The target is cell division protein ZapA from Eubacteriales.

Target sequence: MPVTKVKLTICGSSYIVSTTDSEEYVNQLAERLDNDMTEIMTQNPSASVAASAVISALSYLDELNKNASSTDNMRAQIKDYLEDAAKAKLDAENARRQVEKLTAELEALKAKQAAAAQAEAAAEAEPAGEETPANEESNEQ

Starting minibinder sequence: SSAGNRVVRFRLDLSGPYGLMRLVALAVAGEVQDMSPEAKRADLRDVERQLPPEVRRVFIETQREIEAS

Here is the predicted structure of the unmutated complex.
């Protein structure tokens, strides 16, 4: 971001600051501080500018601490999501491997049953109408 | 009271979580700028004593940058 000069007014005093932050953002912060300090001095007419600044800074620290706690909670949730996604990926891979294994075993069993039926048919010279009671291997529960 | 605009000659970084606290330091610098050196130092130390460590560090750093400009 380029460096620009922005005019700020806080509690009746004006400043020209050099910043890389947007003018809109800087004005938003200055307006907030001005409003907060003005409100403090309105509620406490004997409060100095320095006292109102201290009270405002304490309020901003409190807000920062509460936001940090919320950020920590969000980081913990992201960590849990990533762990859950990794586990789900691993479980899906394991399930796919098990399907491949069971599919291969099913095909081997079908081939074994077909070979047995052909050997029986060749020995009796009968039509293969009884080819290993077809499709019992398709019973899946 | 201030007479006209004050030009801050260093770059003031207001991004991140401490932007408002840096503006607090600027506001205090404006209030004390016309005091004698002894009165200014006393007032700044009084503000520093009232601030929690995290805010105090930011305040002192910003005051030093303002003084060096």
């Amino acid at each position: 971001m380029p460096v620009t000069k922005v005019k700020l007014t806080i509690c009746g005093s004006s400043y020209i600051v050099s910043t890389t932050d947007s003018e809109e953002y800087v004005n938003q912060l200055a307006e907030r501080l001005d409003n907060d300090m003005t409100e403090i001095m309105t509620q406490n007419p004997s409060a100095s500018v320095a006292a109102s600044a201290v009270i405002s800074a304490l309020s901003y620290l409190d807000e920062l601490n509460k936001n940090a706690s919320s950020t920590d909670n969000m980081r913990a949730q992201i960590k849990d999501y990533l762990e859950d996604a990794a586990k789900a990926k691993l479980d899906a891979e394991n399930a796919r491997r098990q399907v491949e294994k069971l599919t291969a075993e099913l095909e081997a069993l079908k081939a074994k049953q077909a070979a047995a039926a052909q050997a029986e048919a060749a020995a009796e010279a009968e039509p293969a109408g009884e080819e290993t009671p077809a499709n019992e291997e398709s019973n899946e529960q | 009271s201030s007479a006209g605009n004050r030009v801050v000659r260093f770059r003031l970084d207001l991004s991140g979580p401490y932007g408002l606290m840096r503006l607090v330091a600027l506001a205090v610098a404006g209030e004390v700028q016309d005091m004698s050196p002894e009165a200014k130092r006393a007032d700044l130390r009084d503000v520093e004593r009232q601030l929690p460590p995290e805010v105090r560090r930011v305040f002192i750093e910003t005051q030093r940058e303002i003084e060096a400009s």

All structures and binding outcomes here were predicted by a model, and none was measured experimentally.

## Trial 1: E54->D

Binder E54, in the third helix, rested against target L61. E54->D was evaluated for its predicted effect on binding, and the call was unfavorable. Aspartate made no lasting contact, probably because it is one methylene shorter and could not reach the leucine. The starting design remained the parent sequence, the best so far and the basis for the next trial.

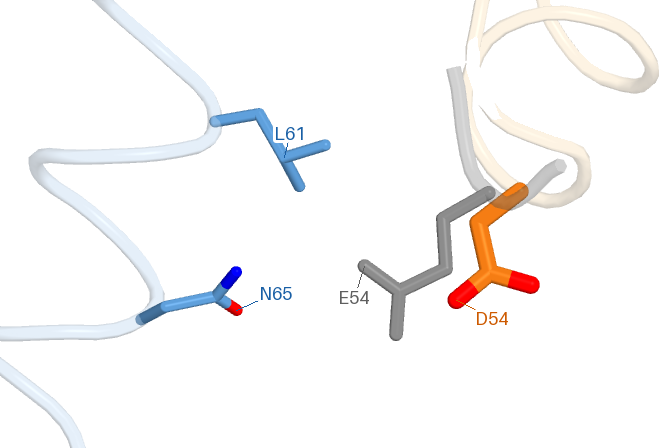
Binder E54->D near target L61 and N65, with the old side chain in gray, the new one in orange and target residues in blue. In every panel, a dashed line is a polar contact in that particular model; the discussion ignores those that don't recur across predictions.

## Trial 2: V7->I and D43->T

Binder V7, just before the strand, lay against target I16, while binder D43 in the second helix had no stable partner on the target. By the model's reckoning, the V7->I and D43->T variant was a far stronger binder than the parent sequence, and both mutations were carried forward. I7 still met target I16, and T43 grazed target A50. Extra hydrocarbon at position 7 or the removal of a charge near a nonpolar surface could have helped, but this trial did not separate the two.

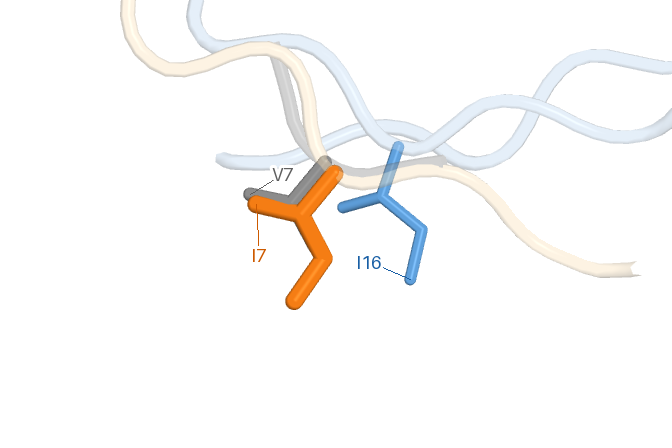
Binder V7->I beside target I16.

## Trial 3: N5->Q and L26->I

Binder loop residue N5 brushed target K7 and S14, and binder L26 in the first helix leaned on target Y15. Computed for N5->Q with L26->I: essentially unaltered binding. Q5 reached target I16 and I26 stayed against target Y15, so the new loop contact brought no evident net benefit. Neither mutation was kept.

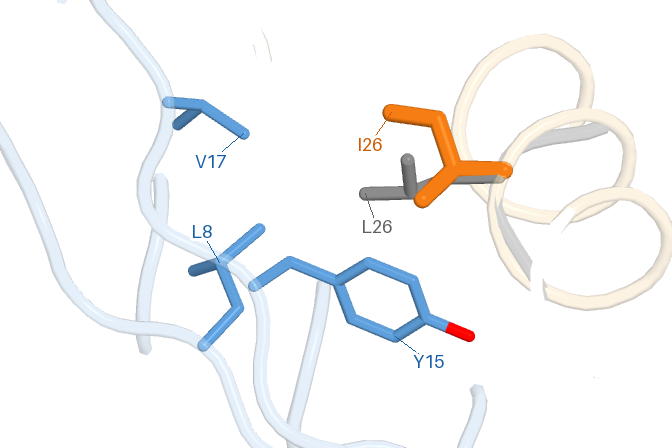
Binder L26->I among target L8, Y15 and V17.

## Trial 4: V47->R

Binder V47, in the second helix, sat against target V54. The predicted effect of V47->R on binding was strongly unfavorable, and it was dropped. The model could no longer place the binder reliably. A long, charged side chain probably could not be accommodated where two valines had met.

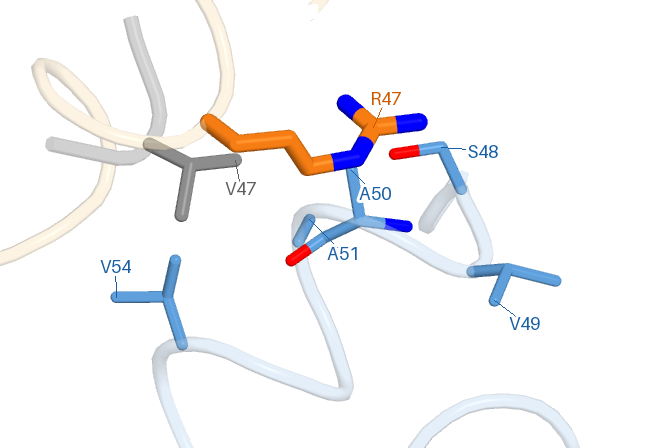
Binder V47->R, laid onto the parent's pose, near target S48, V49, A50, A51 and V54.

## Trial 5: K40->R

Binder K40, also in the second helix, made no consistent contact with the target. The model rated the K40->R variant about as good a binder as the parent sequence, which was retained. Arginine preserved the charge and likewise stayed off the target, which may explain the indifference. Elsewhere, binder R9 picked up target I16 and binder E54 lost target L61.

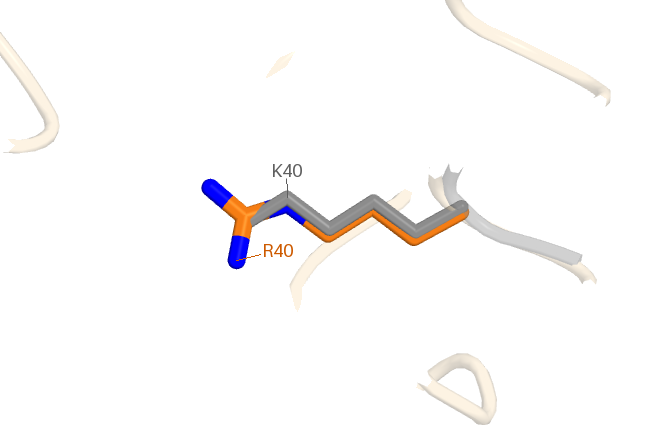
Binder K40->R, with no target residue close enough to draw.

## Trial 6: V24->A

Binder V24, in the first helix, touched target L33, A53, A57 and Y60. Computed for V24->A: tighter binding, so the mutation joined the parent sequence. Alanine reached only target L33 and A53, but binder V28 now met target A50, and binder F59 met target A57. The smaller side chain may have let the surrounding helical surfaces settle closer together.

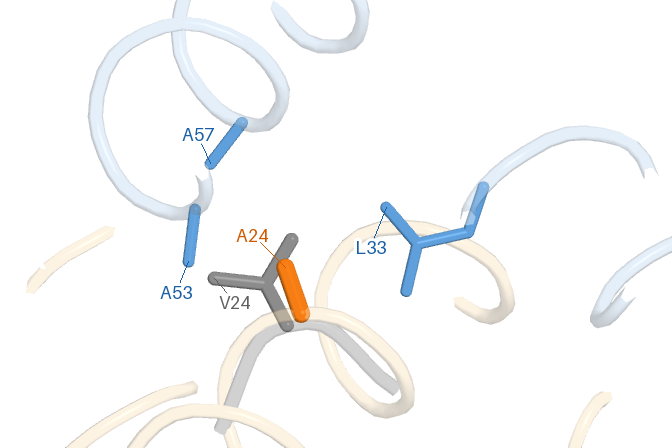
Binder V24->A near target L33, A53 and A57, with the old binder laid onto the new pose.

## Trial 7: L12->T and L51->D

Binder strand residue L12 lay on target V17 and made backbone hydrogen bonds with target S18 and T19. Binder L51, in a loop, touched target V54 and L58. L12->T and L51->D were evaluated together, and the prediction for binding was strongly unfavorable. No dependable pose emerged, and neither mutation was kept. Both put polar groups on hydrophobic patches, so either or both could have been responsible.

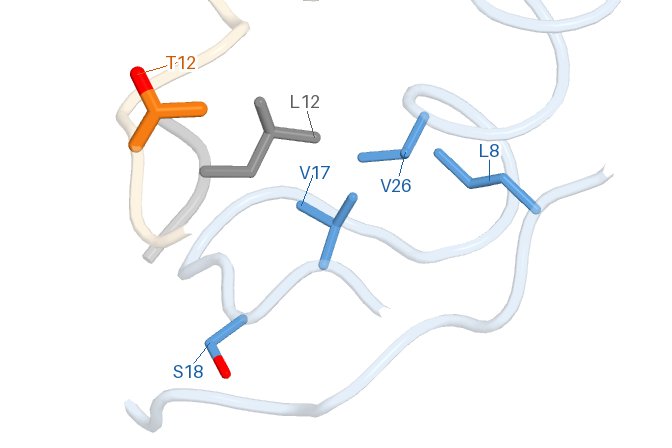
Binder L12->T near target L8, V17, S18 and V26.

## Trial 8: F10->A

Binder F10, in the strand, paired its backbone with that of target S18. By the model's reckoning, the F10->A variant was a stronger binder, and it became the parent sequence. A10 hydrogen-bonded to the backbones of both target I16 and S18, and binder R9 came against target I16. Removing the bulky ring plausibly let the two strands pair more fully.

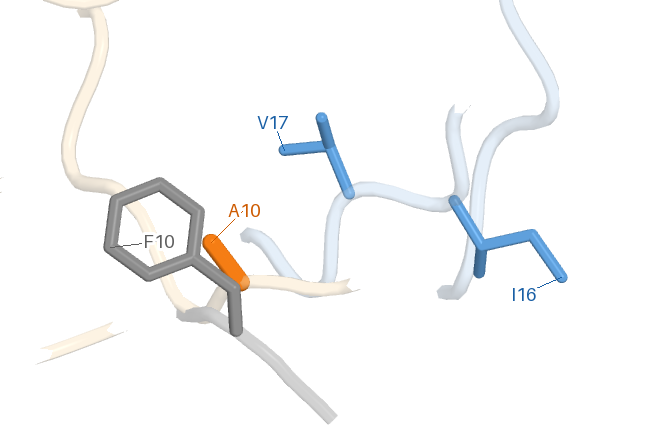
Binder F10->A beside target I16 and V17.

## Trial 9: L14->D

Binder L14, in the loop after the strand, touched target V26 and hydrogen-bonded through its backbone to target D21. Computed for L14->D: weaker binding, so leucine stayed. D14 only skimmed target D21, and binder I7, R11 and S15 lost their respective contacts with target Y15, S18 and D21. Binder L12 gained target V26 and binder D13 gained hydrogen bonds to target T20, apparently without compensating. Lost hydrophobic packing and repulsion from target D21 probably shifted the loop.

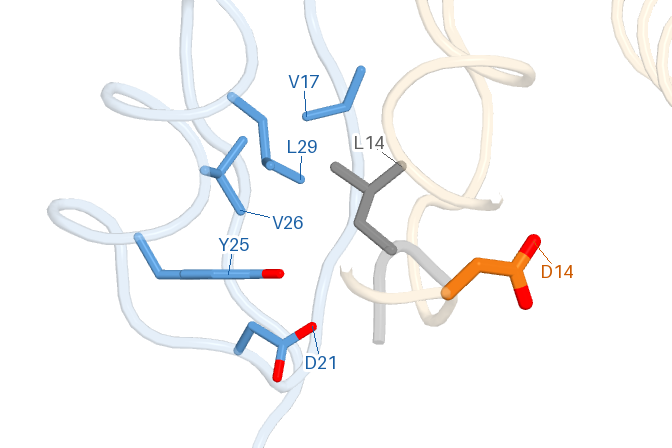
Binder L14->D among target V17, D21, Y25, V26 and L29.

## Trial 10: V8->I

Binder V8, in the strand, rested on target Y15 and paired with the backbone of target I16. V8->I was assessed for its predicted effect on binding, and the call was neutral. Both interactions persisted, as might be expected of two beta-branched residues well suited to strands. The parent sequence kept valine.

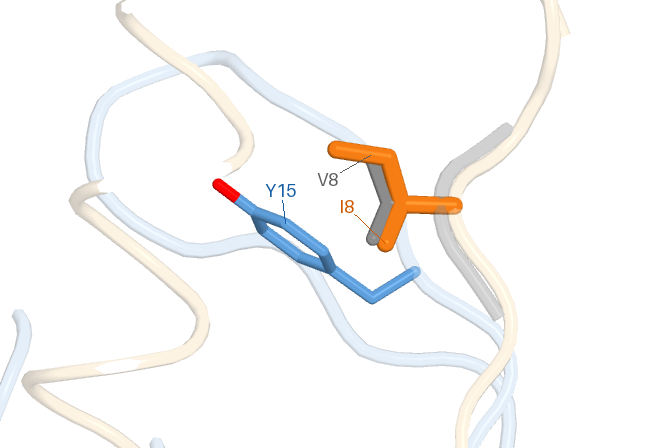
Binder V8->I beside target Y15.

## Trial 11: I7->V

Binder I7 by now lay against both target Y15 and I16. In the model, the I7->V variant bound about as well as the parent sequence, which stayed unchanged. Valine held both contacts, so the extra methyl group seemed dispensable. This pointed toward D43->T as the source of the gain in trial 2, although the binder had since changed at other positions.

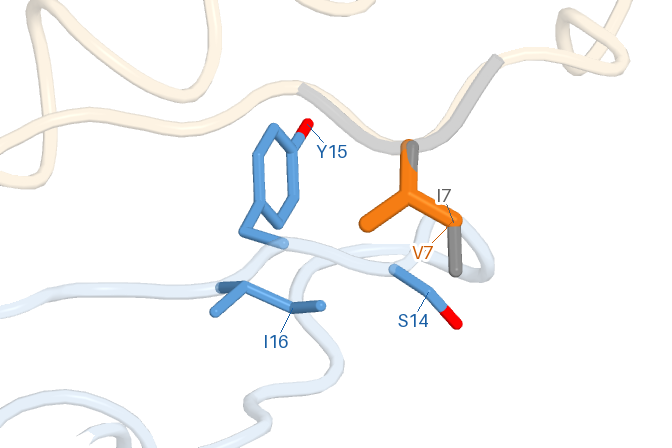
Binder I7->V near target S14, Y15 and I16.

## Trial 12: R11->P and A24->V

Binder strand residue R11 leaned on target S18, and binder A24 touched target L33. Computed for R11->P with A24->V: weaker binding, and neither mutation was adopted. P11 made only glancing contact with target V3 and S18, while V24 met target L33, A53, A57 and Y60. Binder N5 gained target S14, but binder I7, R9 and V28 lost target Y15, I16 and A50, respectively. Valine had already fared worse than alanine at position 24, and proline may also have distorted the strand, but their shares were not resolved.

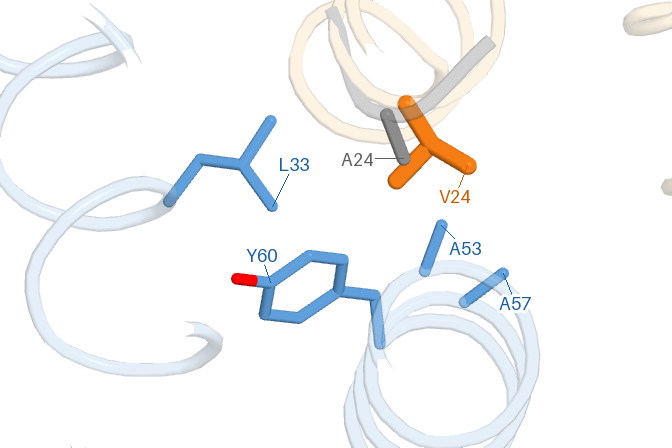
Binder A24->V among target L33, A53, A57 and Y60.

## Trial 13: L14->I

Binder L14 had its side chain on target V26 and its backbone hydrogen-bonded to target D21. The modelled effect of L14->I on binding was unfavorable, and it was set aside. Isoleucine kept the hydrogen bond and touched target D21, Y25, V26 and L29, so the contacts did not explain the loss. Branching close to the backbone may have strained the loop.

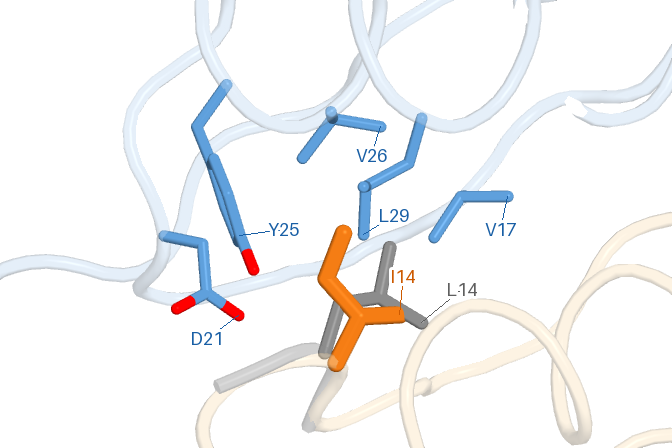
Binder L14->I among target V17, D21, Y25, V26 and L29.

## Trial 14: M21->V

Binder M21, in the first helix, lay across target A57, Y60 and L61. By the model's reckoning, the M21->V variant was about as good a binder as the parent sequence. Valine only brushed target A57 and Y60, suggesting that methionine's longer reach was not essential. The mutation was not carried forward.

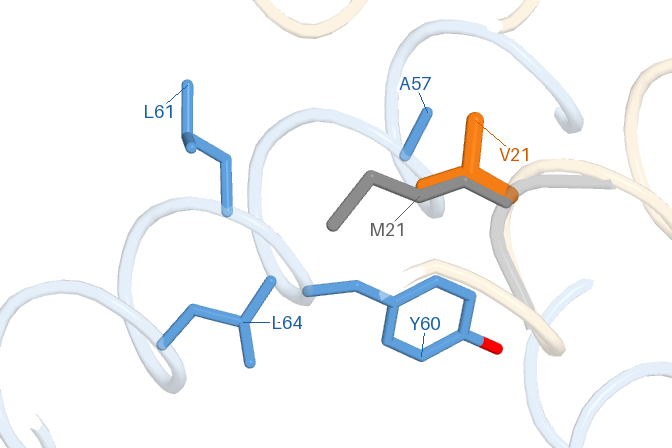
Binder M21->V near target A57, Y60, L61 and L64.

## Trial 15: V8->Y and V28->I

Binder V8 touched target Y15 and paired with the backbone of target I16, while binder V28 in the first helix met target A50. Computed for V8->Y with V28->I: much weaker binding, so both were discarded. Y8 retained the old interactions, I28 added target A53, and binder I7 lost target Y15. These modest shifts hardly accounted for so large a drop, though added bulk at either site may have crowded the interface.

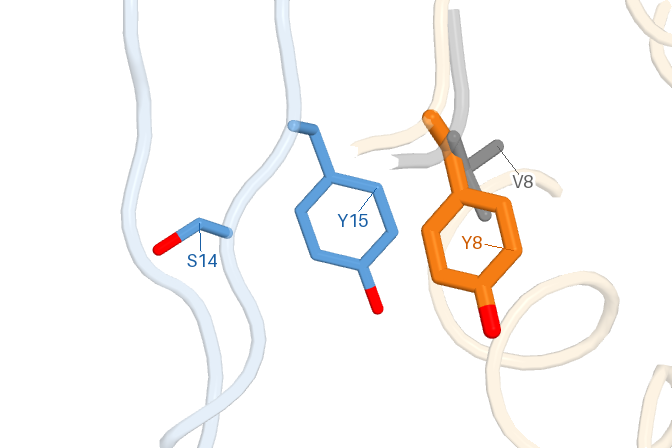
Binder V8->Y beside target S14 and Y15.

## Trial 16: R11->S

Binder R11 ran alongside target S18. R11->S was evaluated for its predicted effect on binding, and the call was neutral. Serine made only faint contact with target S18, which suggested that the long arginine side chain contributed little. The parent sequence stood.

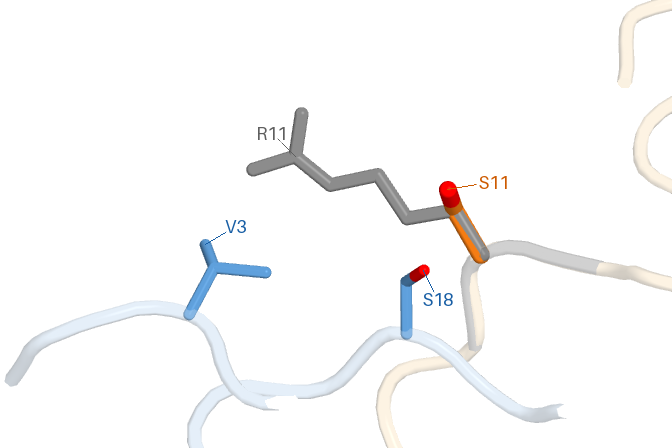
Binder R11->S near target V3 and S18.

## Trial 17: L12->F

Binder L12 sat on target V17, with backbone hydrogen bonds to target S18 and T19. The model judged the L12->F variant a weaker binder than the parent sequence, so leucine remained. Phenylalanine preserved those interactions, but binder R9 lost target I16. The larger, more rigid ring may have nudged the strand out of position.

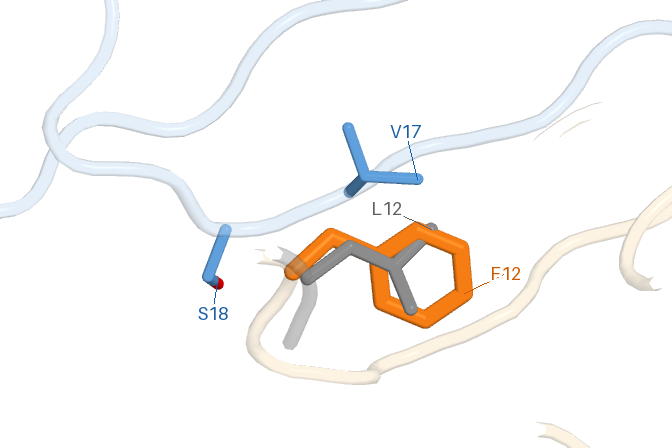
Binder L12->F beside target V17 and S18.

## Trial 18: V8->L

Binder V8 contacted the side of target Y15 and the backbone of target I16. Computed for V8->L: essentially unchanged binding, and the mutation was not kept. Leucine maintained both interactions, and binder I7 additionally reached target S14. Together with trial 10, this suggested that several medium-sized aliphatic residues served equally well here.

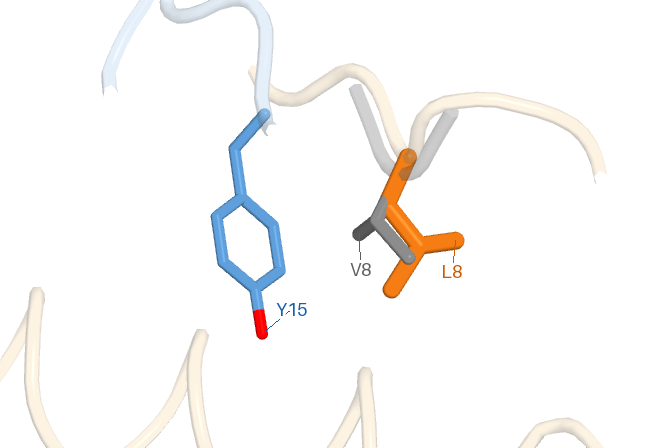
Binder V8->L beside target Y15.

## What the target wants from a binder

The best design carried V7->I, F10->A, V24->A and D43->T. It was predicted to bind far better than the start, with a confidently modelled interface.

Final sequence: SSAGNRIVRARLDLSGPYGLMRLAALAVAGEVQDMSPEAKRATLRDVERQLPPEVRRVFIETQREIEAS

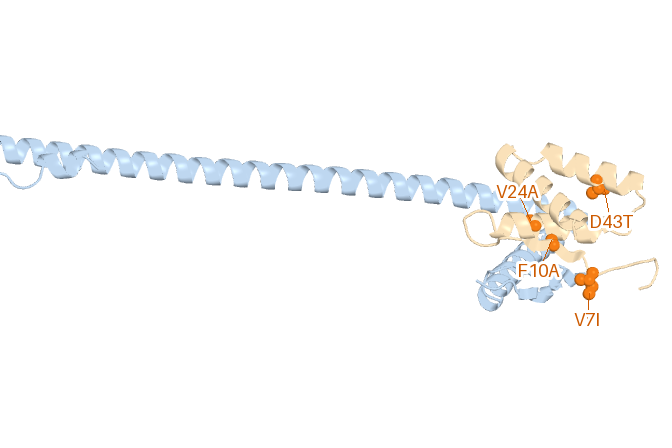
The final complex, with the target in pale blue, the binder in pale orange and side chains that differ from the start as orange spheres.

The predictions favored a binder strand at positions 8 to 12 paired with the backbone of target I16 and S18. On the binder, position 8 accepted valine, isoleucine or leucine, position 10 preferred alanine to phenylalanine, and position 11 tolerated serine. Leucine was the best residue tried at binder positions 12 and 14, against target V17 and V26.

Against the target's helices, the predictions favored a mostly nonpolar surface, with a small alanine at binder position 24 facing target L33, and binder V47 and L51 covering target V54. Neutral threonine was probably preferable to aspartate at binder position 43, and glutamate outperformed aspartate at 54. Binder P17, Y18, L20, L23, A27, P52 and V55 also lined this surface, and binder E31 hydrogen-bonded to the backbone of target V49 and A50, but none of these was varied.

The predictions argued against new charges near target V54 or an added acid beside target D21, and against aromatic bulk at binder positions 10 and 12. Tyrosine at binder position 8, proline at 11, threonine at 12, isoleucine at 28 and aspartate at 51 remained suspect, having been tried only in pairs. At binder positions 14 and 24, the side chain that touched more of the target was the one predicted to bind less well.